The target was the IS66 family insertion sequence element accessory protein TnpB, from Bacillota.

Target sequence (possibly a single domain): MLGDVSKAEHIYIAVGYTDMRKQIDGLAALVQTNFNLDPFSNSLFLFCGRNTRMMKALYWEGDGFVLLYKRLENGRFKWPRDEQEAREITWY

Starting nanobody, numbered sequentially: QVKLQQSGGGLVQPGGSLRLSCAASESVFSIATMGWYRQAPGNQRELVATISRNGNTNYADSVKGRFTISRDNAKNTVYLQMNNLEPGDTAVYYCNLRYVSDSSSIENYWGQGTQVTVSS

This is the structural model for those sequences.
Amino acid sequence: MLGDVSKAEHIYIAVGYTDMRKQIDGLAALVQTNFNLDPFSNSLFLFCGRNTRMMKALYWEGDGFVLLYKRLENGRFKWPRDEQEAREITWY
Amino acid sequence: QVKLQQSGGGLVQPGGSLRLSCAASESVFSIATMGWYRQAPGNQRELVATISRNGNTNYADSVKGRFTISRDNAKNTVYLQMNNLEPGDTAVYYCNLRYVSDSSSIENYWGQGTQVTVSS
Repeated sequence: MLGDVSKAEHIYIAVGYTDMRKQIDGLAALVQTNFNLDPFSNSLFLFCGRNTRMMKALYWEGDGFVLLYKRLENGRFKWPRDEQEAREITWY
Repeated sequence: QVKLQQSGGGLVQPGGSLRLSCAASESVFSIATMGWYRQAPGNQRELVATISRNGNTNYADSVKGRFTISRDNAKNTVYLQMNNLEPGDTAVYYCNLRYVSDSSSIENYWGQGTQVTVSS
């Protein structure tokens, strides 16, 4: 069973780097405490590691979290590097 | 330990209104996402509405335009105003309090439920 992240009403990108050792609870804490956003909302939260080769997406499905992880074996993610905060984006 | 005291509910005719209340025993309410869920016999518990600590709301499609969730942080209380009730709204309604603790632990508390019955 795969999470359907296309149902998210909002997409947020965590600007800057995130410690990719964080899992569901740690990322939810980051959303709530550092970004002052609701980790239990109908929102998708995107995070990128310091080496820009790893990203994670956190999504609450009403009965639980889905944590998606993508690691690039070639190339790097292009990721915004302003102050540490969350920024709402559109898919396109 | 957070305790949730639910009140409201009961029997109402189709088209009627009810208001549910849920008071939390702790000030952690102010940082929590509050929610209402419901469970009809034979079904899974389903989301009705949530309200974030910042007041942002989310509703199930089946209740949009009829139900309104609100919160009063001074009273540690969340409300669900249910208007234009239909027989399909018959269920046990549960209050939910959810937050991330200082130790990065996800905490989740449920009220004991209140019956809402919509019948002619």

All structures and binding changes described here were computed predictions, not experimental observations.

## Step 1: S104P

S104P, in CDR3, improved predicted binding. The starting nanobody could not be placed on the target with confidence, whereas the variant adopted a pose with Pro104 against the target's helical residues Asp25 and Ala29. Proline restricts the backbone and offers a nonpolar ring, so it may have both steadied the loop and supplied a packing surface. This variant became the incumbent.

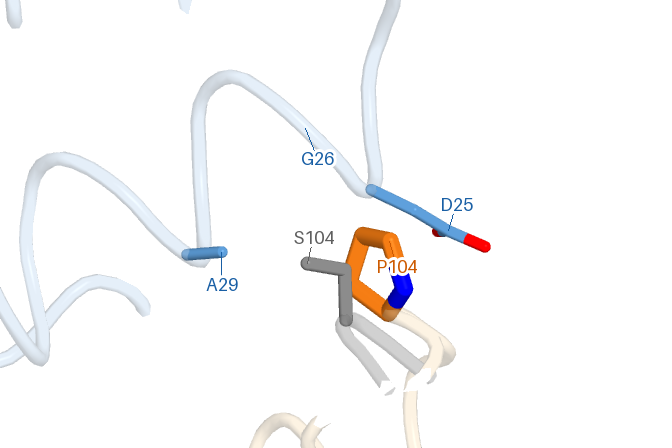
S104P near target Asp25, Gly26 and Ala29, with the old side chain gray, the new one orange and target residues blue. These views use one predicted model apiece and draw its polar contacts as dashes; the text follows the consensus of the predictions, so the two can differ.

## Step 2: T33N

The CDR1 mutation T33N was predicted to be deleterious. Thr33 had hydrogen-bonded to Asp38 and packed against Phe40, both in a target loop. Asn33 kept the Phe40 contact but lost the hydrogen bond, a likely cost in this pose. Threonine stayed.

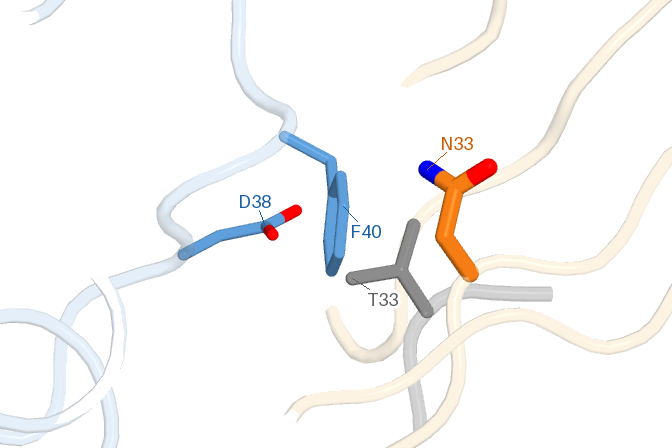
T33N with target Asp38 and Phe40.

## Step 3: Y99H and V100A

Combining Y99H and V100A in CDR3 caused a large predicted loss and left no reliable pose. Tyr99 had only grazed the target's Gln32 and Phe40, but Val100 had nestled against Ala28, Ala29, Gln32 and Phe40, with a backbone hydrogen bond to Gln32. Shrinking it to alanine plausibly left this largely nonpolar patch underfilled, although Y99H may have contributed. Both were discarded.

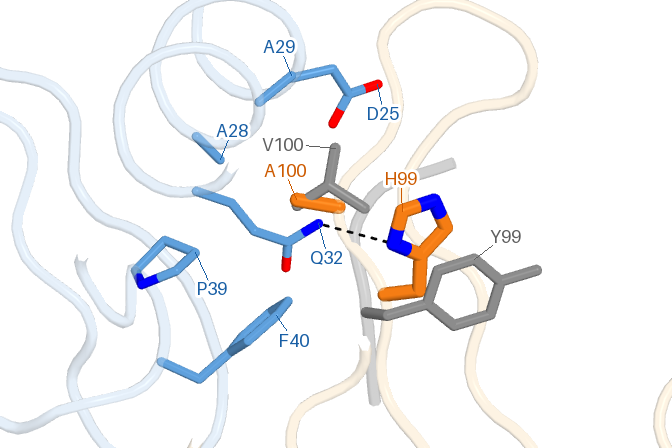
V100A and Y99H near target Ala28, Ala29, Gln32 and Phe40.

## Step 4: V100F

V100F gave a poorer predicted binder. Phe100 kept the backbone hydrogen bond to target Gln32 and reached further than valine, to Asp25, Pro39 and Phe65. However, it no longer packed against Gln32, and the nanobody's Ile106 lost its own contact with Phe65. The ring may have displaced existing packing as it added its own. The incumbent was retained.

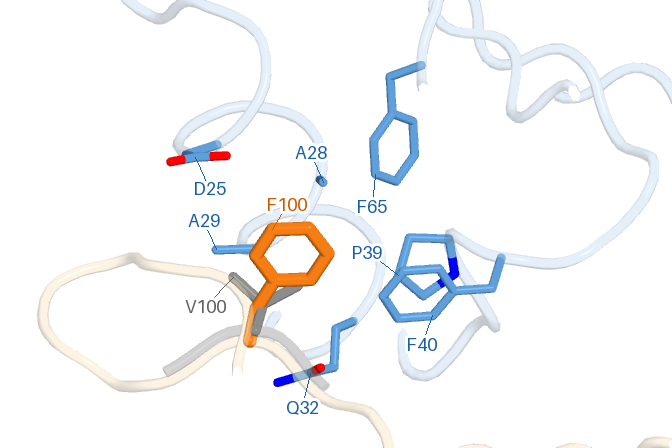
V100F among target Asp25, Ala28, Ala29, Gln32, Pro39, Phe40 and Phe65.

## Step 5: S52K and R98E

With S52K in CDR2 and R98E in CDR3, predicted binding was sharply reduced, and the complex could not be modelled with confidence. Ser52 had sat against target Asp38, and Arg98 against Phe40 and Trp60. Lysine may have been too long for the first site despite its complementary charge, while glutamate suits aromatic faces less well than arginine does. The two effects could not be separated, and neither mutation was kept.

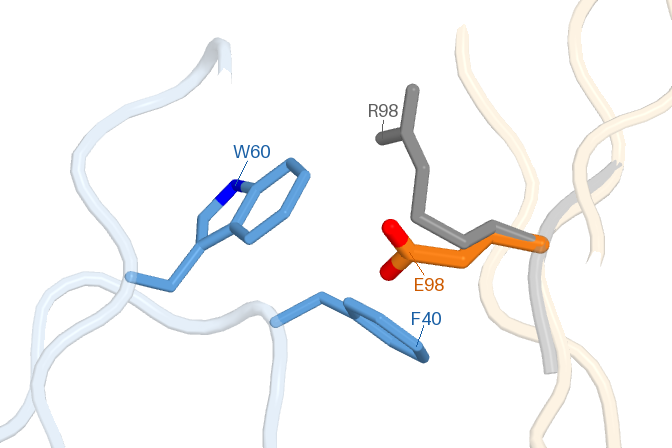
R98E by target Phe40 and Trp60, with the variant laid onto the incumbent's pose.

## Step 6: T33N and V100F

Together, T33N and V100F produced a predicted gain, although each had been unfavorable alone. Their own contacts matched those in the single mutants: Asn33 touched target Phe40, and Phe100 lay between the helix and Pro39, Phe40 and Phe65.

The pose, however, shifted. The nanobody's Ile31 now packed against Gln32, while Ser52 exchanged its packing on Asp38 for a hydrogen bond and also met Phe40. Arg53 lost a hydrogen bond to the Gln32 backbone, and Arg98 left Trp60. Ser52 may have taken over Thr33's role at Asp38, in an orientation that better accommodated the phenylalanine. The double mutant became the incumbent.

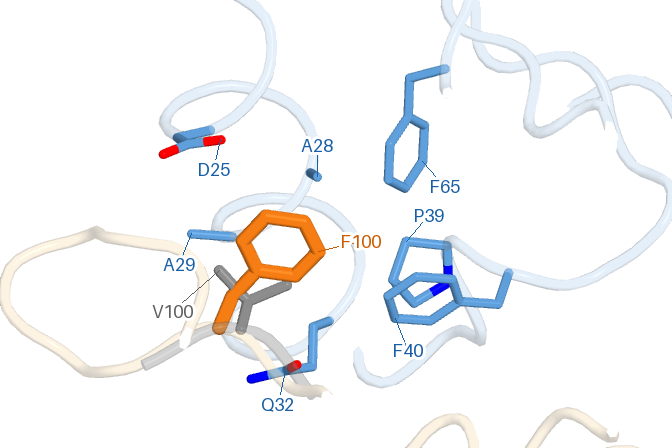
V100F with target Asp25, Ala28, Ala29, Gln32, Pro39, Phe40 and Phe65.

## Step 7: R53T and F100H

R53T with F100H was predicted to be strongly deleterious, and no credible pose remained. Arg53, in CDR2, had hydrogen-bonded to target Asn36 and lain against Asp38, which its backbone also bonded. Threonine lacks that reach and the positive charge that suits an aspartate neighbor. Histidine, meanwhile, put a more polar ring where Phe100 had occupied mostly nonpolar surroundings. Either could explain the loss, and both were dropped.

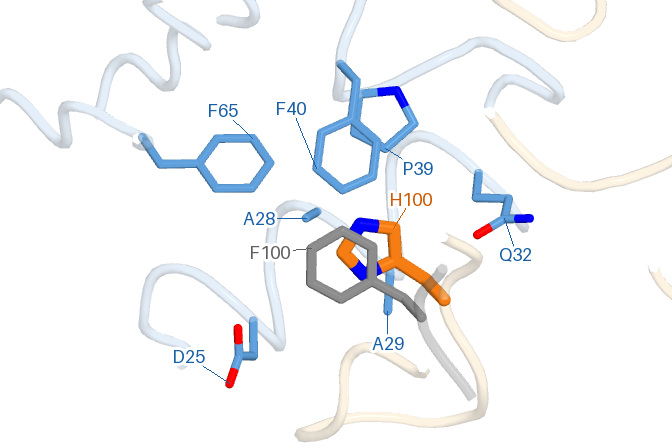
F100H near target Ala28, Ala29, Pro39, Phe40 and Phe65.

## Step 8: N56Y and F100L

The N56Y and F100L variant was a much poorer predicted binder, without a dependable pose. Asn56, in CDR2, had hydrogen-bonded to the backbone of target Phe40 and rested on Ser41 and Asn42. A bulky tyrosine was unlikely to reproduce that close polar fit, and leucine offered less reach than Phe100. The incumbent stood.

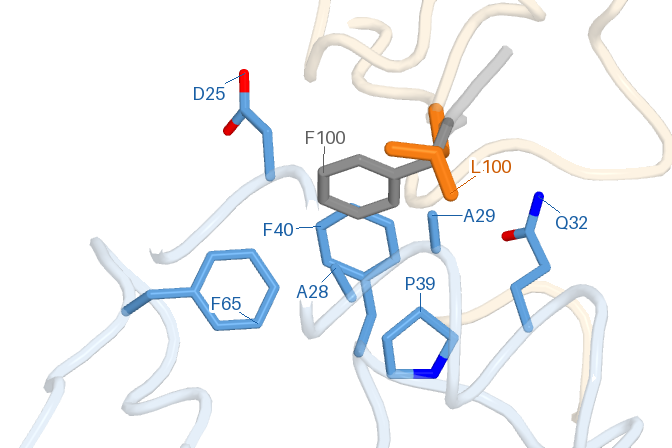
F100L near target Ala28, Ala29, Pro39, Phe40 and Phe65.

## Step 9: R53N and P104N

Predicted binding fell steeply with R53N and P104N, and the nanobody's placement became uncertain. Asparagine at position 53 was probably too short to span target Asn36 and Asp38 as arginine had. At position 104 it removed the proline that packed on Ala29 and had first brought a defined pose. The pair was rejected.

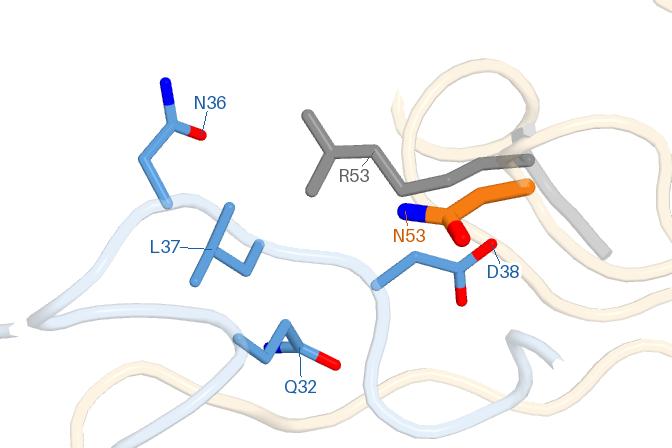
R53N by target Gln32, Asn36, Leu37 and Asp38, with the variant superposed on the incumbent's pose.

## Step 10: N33F and F100L

N33F paired with F100L brought a large predicted loss, again with no trustworthy pose. The nanobody's Asn33 and Phe100 had both touched target Phe40. An aromatic ring at position 33 did not make up for removing the one at position 100, and may itself have crowded the site. Neither was carried forward.

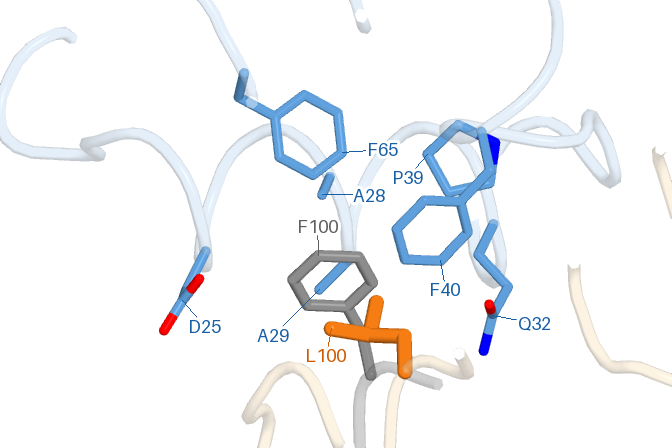
F100L with target Asp25, Ala28, Ala29, Gln32, Pro39, Phe40 and Phe65.

## Step 11: N54S and S101N

N54S in CDR2 and S101N in CDR3 were jointly predicted to be beneficial. Ser54 preserved asparagine's packing and backbone hydrogen bond with target Asp38 and added a side-chain hydrogen bond, for which a short hydroxyl beside a carboxylate is well suited. Ser101 had only brushed Ala29, and Asn101 made no persistent target contact. The contacts pointed toward Ser54, but neither mutation was tested alone. Both entered the incumbent.

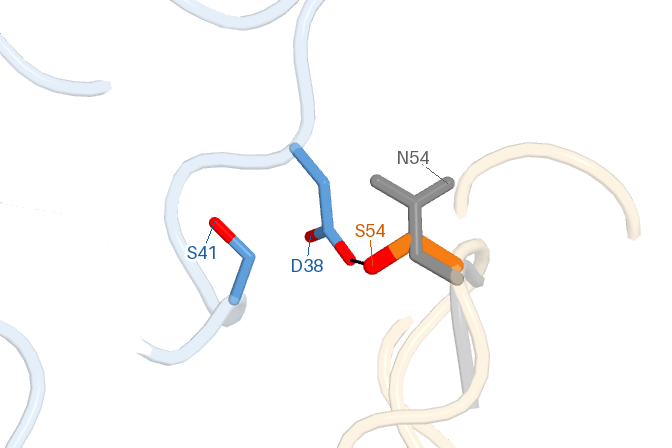
N54S beside target Asp38 and Ser41.

## Step 12: I31L and N33L

Predicted binding was essentially unchanged by I31L and N33L in CDR1. Leu31 packed on target Gln32 as isoleucine had, and Leu33 extended from Phe40 to Trp60. Elsewhere, the nanobody's Arg98 lost Phe40, and Ile106 lost its backbone hydrogen bond to Asp25. These changes may have roughly cancelled, and the incumbent was kept.

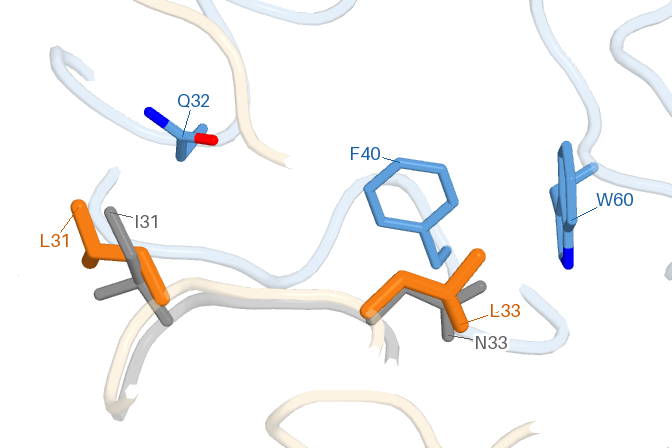
N33L and I31L with target Gln32, Phe40 and Trp60.

## Step 13: R53N and R98L

R53N with R98L greatly reduced predicted binding. Asn53 still touched target Asp38 but made neither of arginine's hydrogen bonds, to Asn36 and Asp38. Leu98 kept Phe40 and reached Trp60, while Ile31 and Phe100 both lost their packing on Gln32. The added nonpolar contact apparently could not offset these losses, and the pair was set aside.

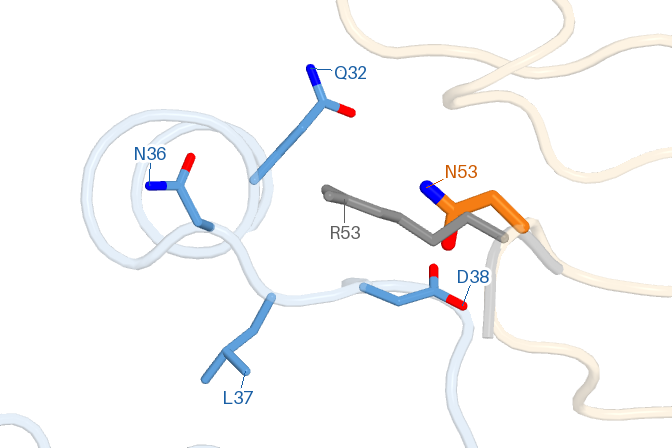
R53N near target Gln32, Asn36, Leu37 and Asp38.

## Step 14: I31N

On its own, I31N was predicted to be strongly deleterious. Ile31 had packed against target Gln32, which Asn31 hardly reached. A new hydrogen bond from Arg53 to the target's Asn36 backbone did not compensate. Since leucine had preserved the packing, position 31 seemed to need nonpolar bulk, even opposite a polar residue. Isoleucine remained.

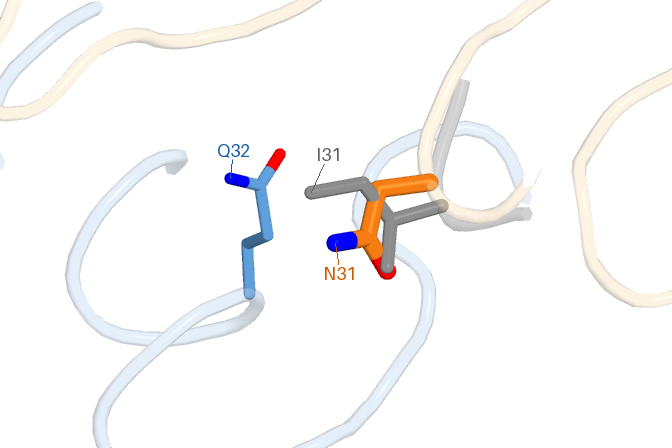
I31N opposite target Gln32.

## Step 15: N58Y and I106R

N58Y and I106R made a poorer predicted binder. Tyr58, in CDR2, touched target Gly62 as asparagine had, gaining no new partner for its size. Arg106, in CDR3, lost the backbone hydrogen bond to Asp25 and scarcely touched that residue despite their opposite charges. Arg98 also lost its contact with target Phe40. A disturbed CDR3 was a plausible cause, and neither mutation was adopted.

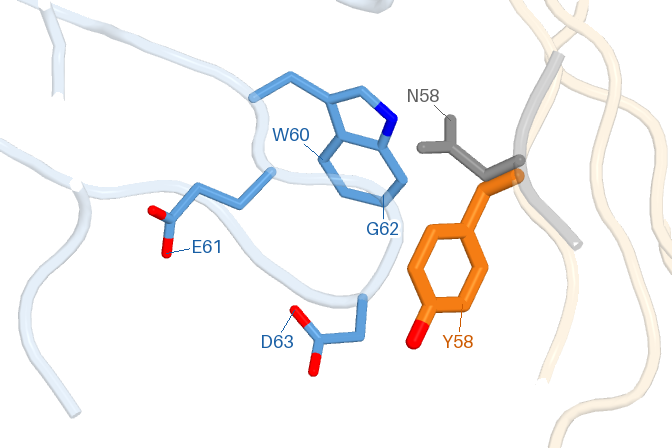
N58Y near target Trp60, Glu61, Gly62 and Asp63.

## Step 16: S54Q

A large predicted loss followed S54Q. Gln54 retained the packing and backbone hydrogen bond with target Asp38 but lost the side-chain bond. Like the original asparagine, this longer amide failed to reproduce serine's interaction, suggesting that length and geometry mattered more than polarity alone. Serine was kept.

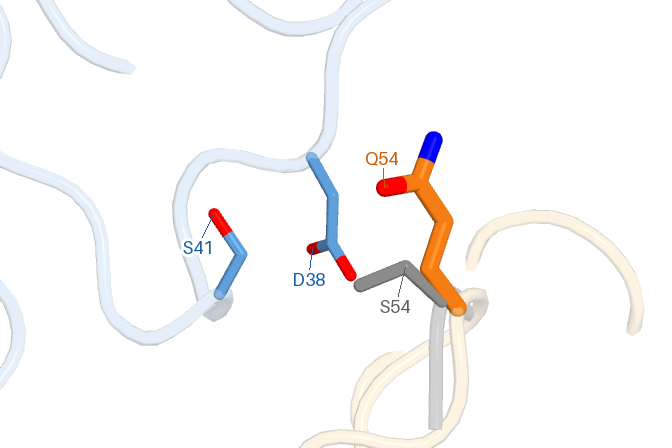
S54Q beside target Asp38 and Ser41.

## Step 17: R53I and S54R

Predicted binding was severely reduced by R53I and S54R, and no convincing pose emerged. Isoleucine could not supply Arg53's side-chain hydrogen bond to target Asn36, and arginine replaced the compact serine bonded to Asp38. Moving the positive charge along by one residue apparently did not substitute for that arrangement. The incumbent was unchanged.

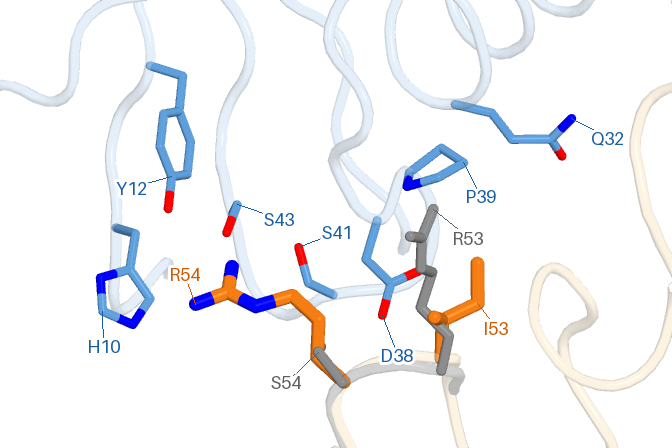
S54R and R53I near target Gln32, Asp38, Pro39 and Ser41, with the variant overlaid on the incumbent's pose.

## Step 18: N33M and F100L

N33M combined with F100L gave a far poorer predicted binder. Met33 touched target Phe40 and Trp60. Leu100 kept Ala28, Ala29 and Gln32, including the backbone hydrogen bond, but fell short of Asp25, Pro39, Phe40 and Phe65. Ile31 also lost its Gln32 packing, and Ile106 its bond to Asp25. Leucine's shorter reach fitted the poor predictions for every F100L variant, though the mutation was never isolated. Both changes were discarded.

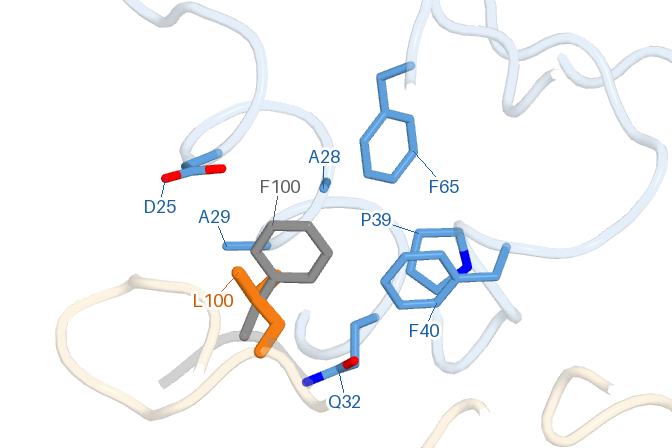
F100L among target Asp25, Ala28, Ala29, Gln32, Pro39, Phe40 and Phe65.

## Step 19: I31L and T50I

I31L with T50I was predicted to be highly deleterious. Leu31 maintained the packing on target Gln32. Ile50, in CDR2, packed against Trp60 and Gly62, where threonine had only skimmed Gly62. The earlier tolerance of I31L cast some suspicion on T50I, but the contacts did not explain the loss. The incumbent was retained.

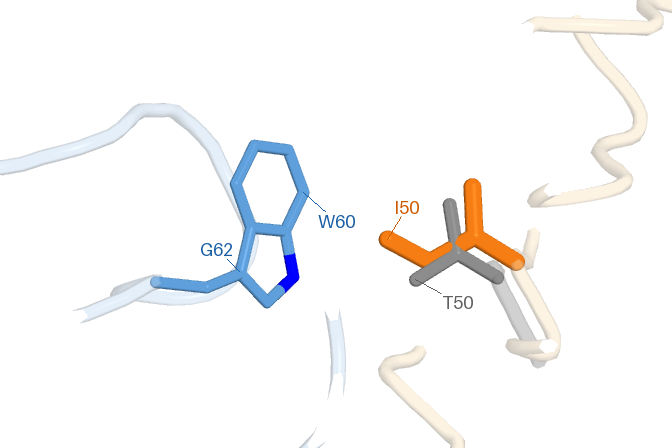
T50I near target Trp60 and Gly62.

## The resulting design

The best design came from step 11 and carried T33N, N54S, V100F, S101N and S104P. It was a far better predicted binder than the starting nanobody, with moderate confidence in its modelled interface.

Final sequence: QVKLQQSGGGLVQPGGSLRLSCAASESVFSIANMGWYRQAPGNQRELVATISRSGNTNYADSVKGRFTISRDNAKNTVYLQMNNLEPGDTAVYYCNLRYFNDSPSIENYWGQGTQVTVSS

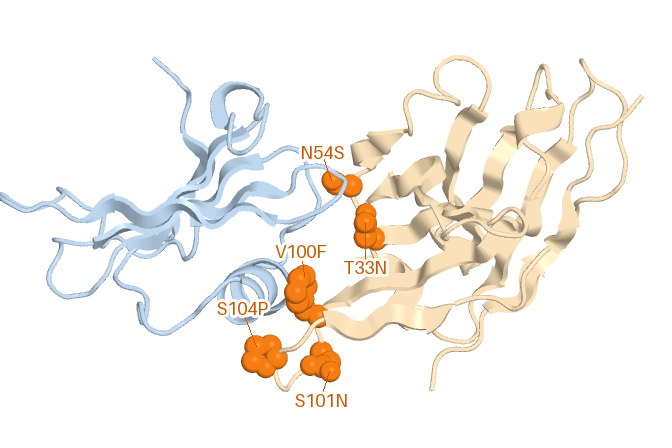
The whole final complex, with the target pale blue, the nanobody pale orange and side chains that differ from the start shown as orange spheres.

## What the predictions favored

Along the target helix, the predictions favored nonpolar side chains: Ile31, or possibly leucine, against Gln32, and Pro104 against Ala29. Phe100 bridged from that helix to Pro39, Phe40 and Phe65, but helped only alongside T33N and a shifted pose. Backbone hydrogen bonds from nanobody positions 100 and 106 secured target Gln32 and Asp25.

Along the target's Asn36–Asn42 loop, they favored closely fitted polar residues in CDR2: small hydroxyls at 52 and 54 for Asp38, a long arginine at 53 for Asn36 and Asp38, and Asn56 for the Phe40 backbone. The nanobody's Asn33 and Arg98 also packed against Phe40.

The predictions argued against asparagine at position 31 and long side chains at 54. Replacing Arg53 or Phe100 also fared badly, though always in combination with other mutations. Extra nonpolar contact with target Trp60, whether from position 33, 50 or 98, never accompanied a predicted gain and was not worth trading for the hold on Gln32 and Asp38.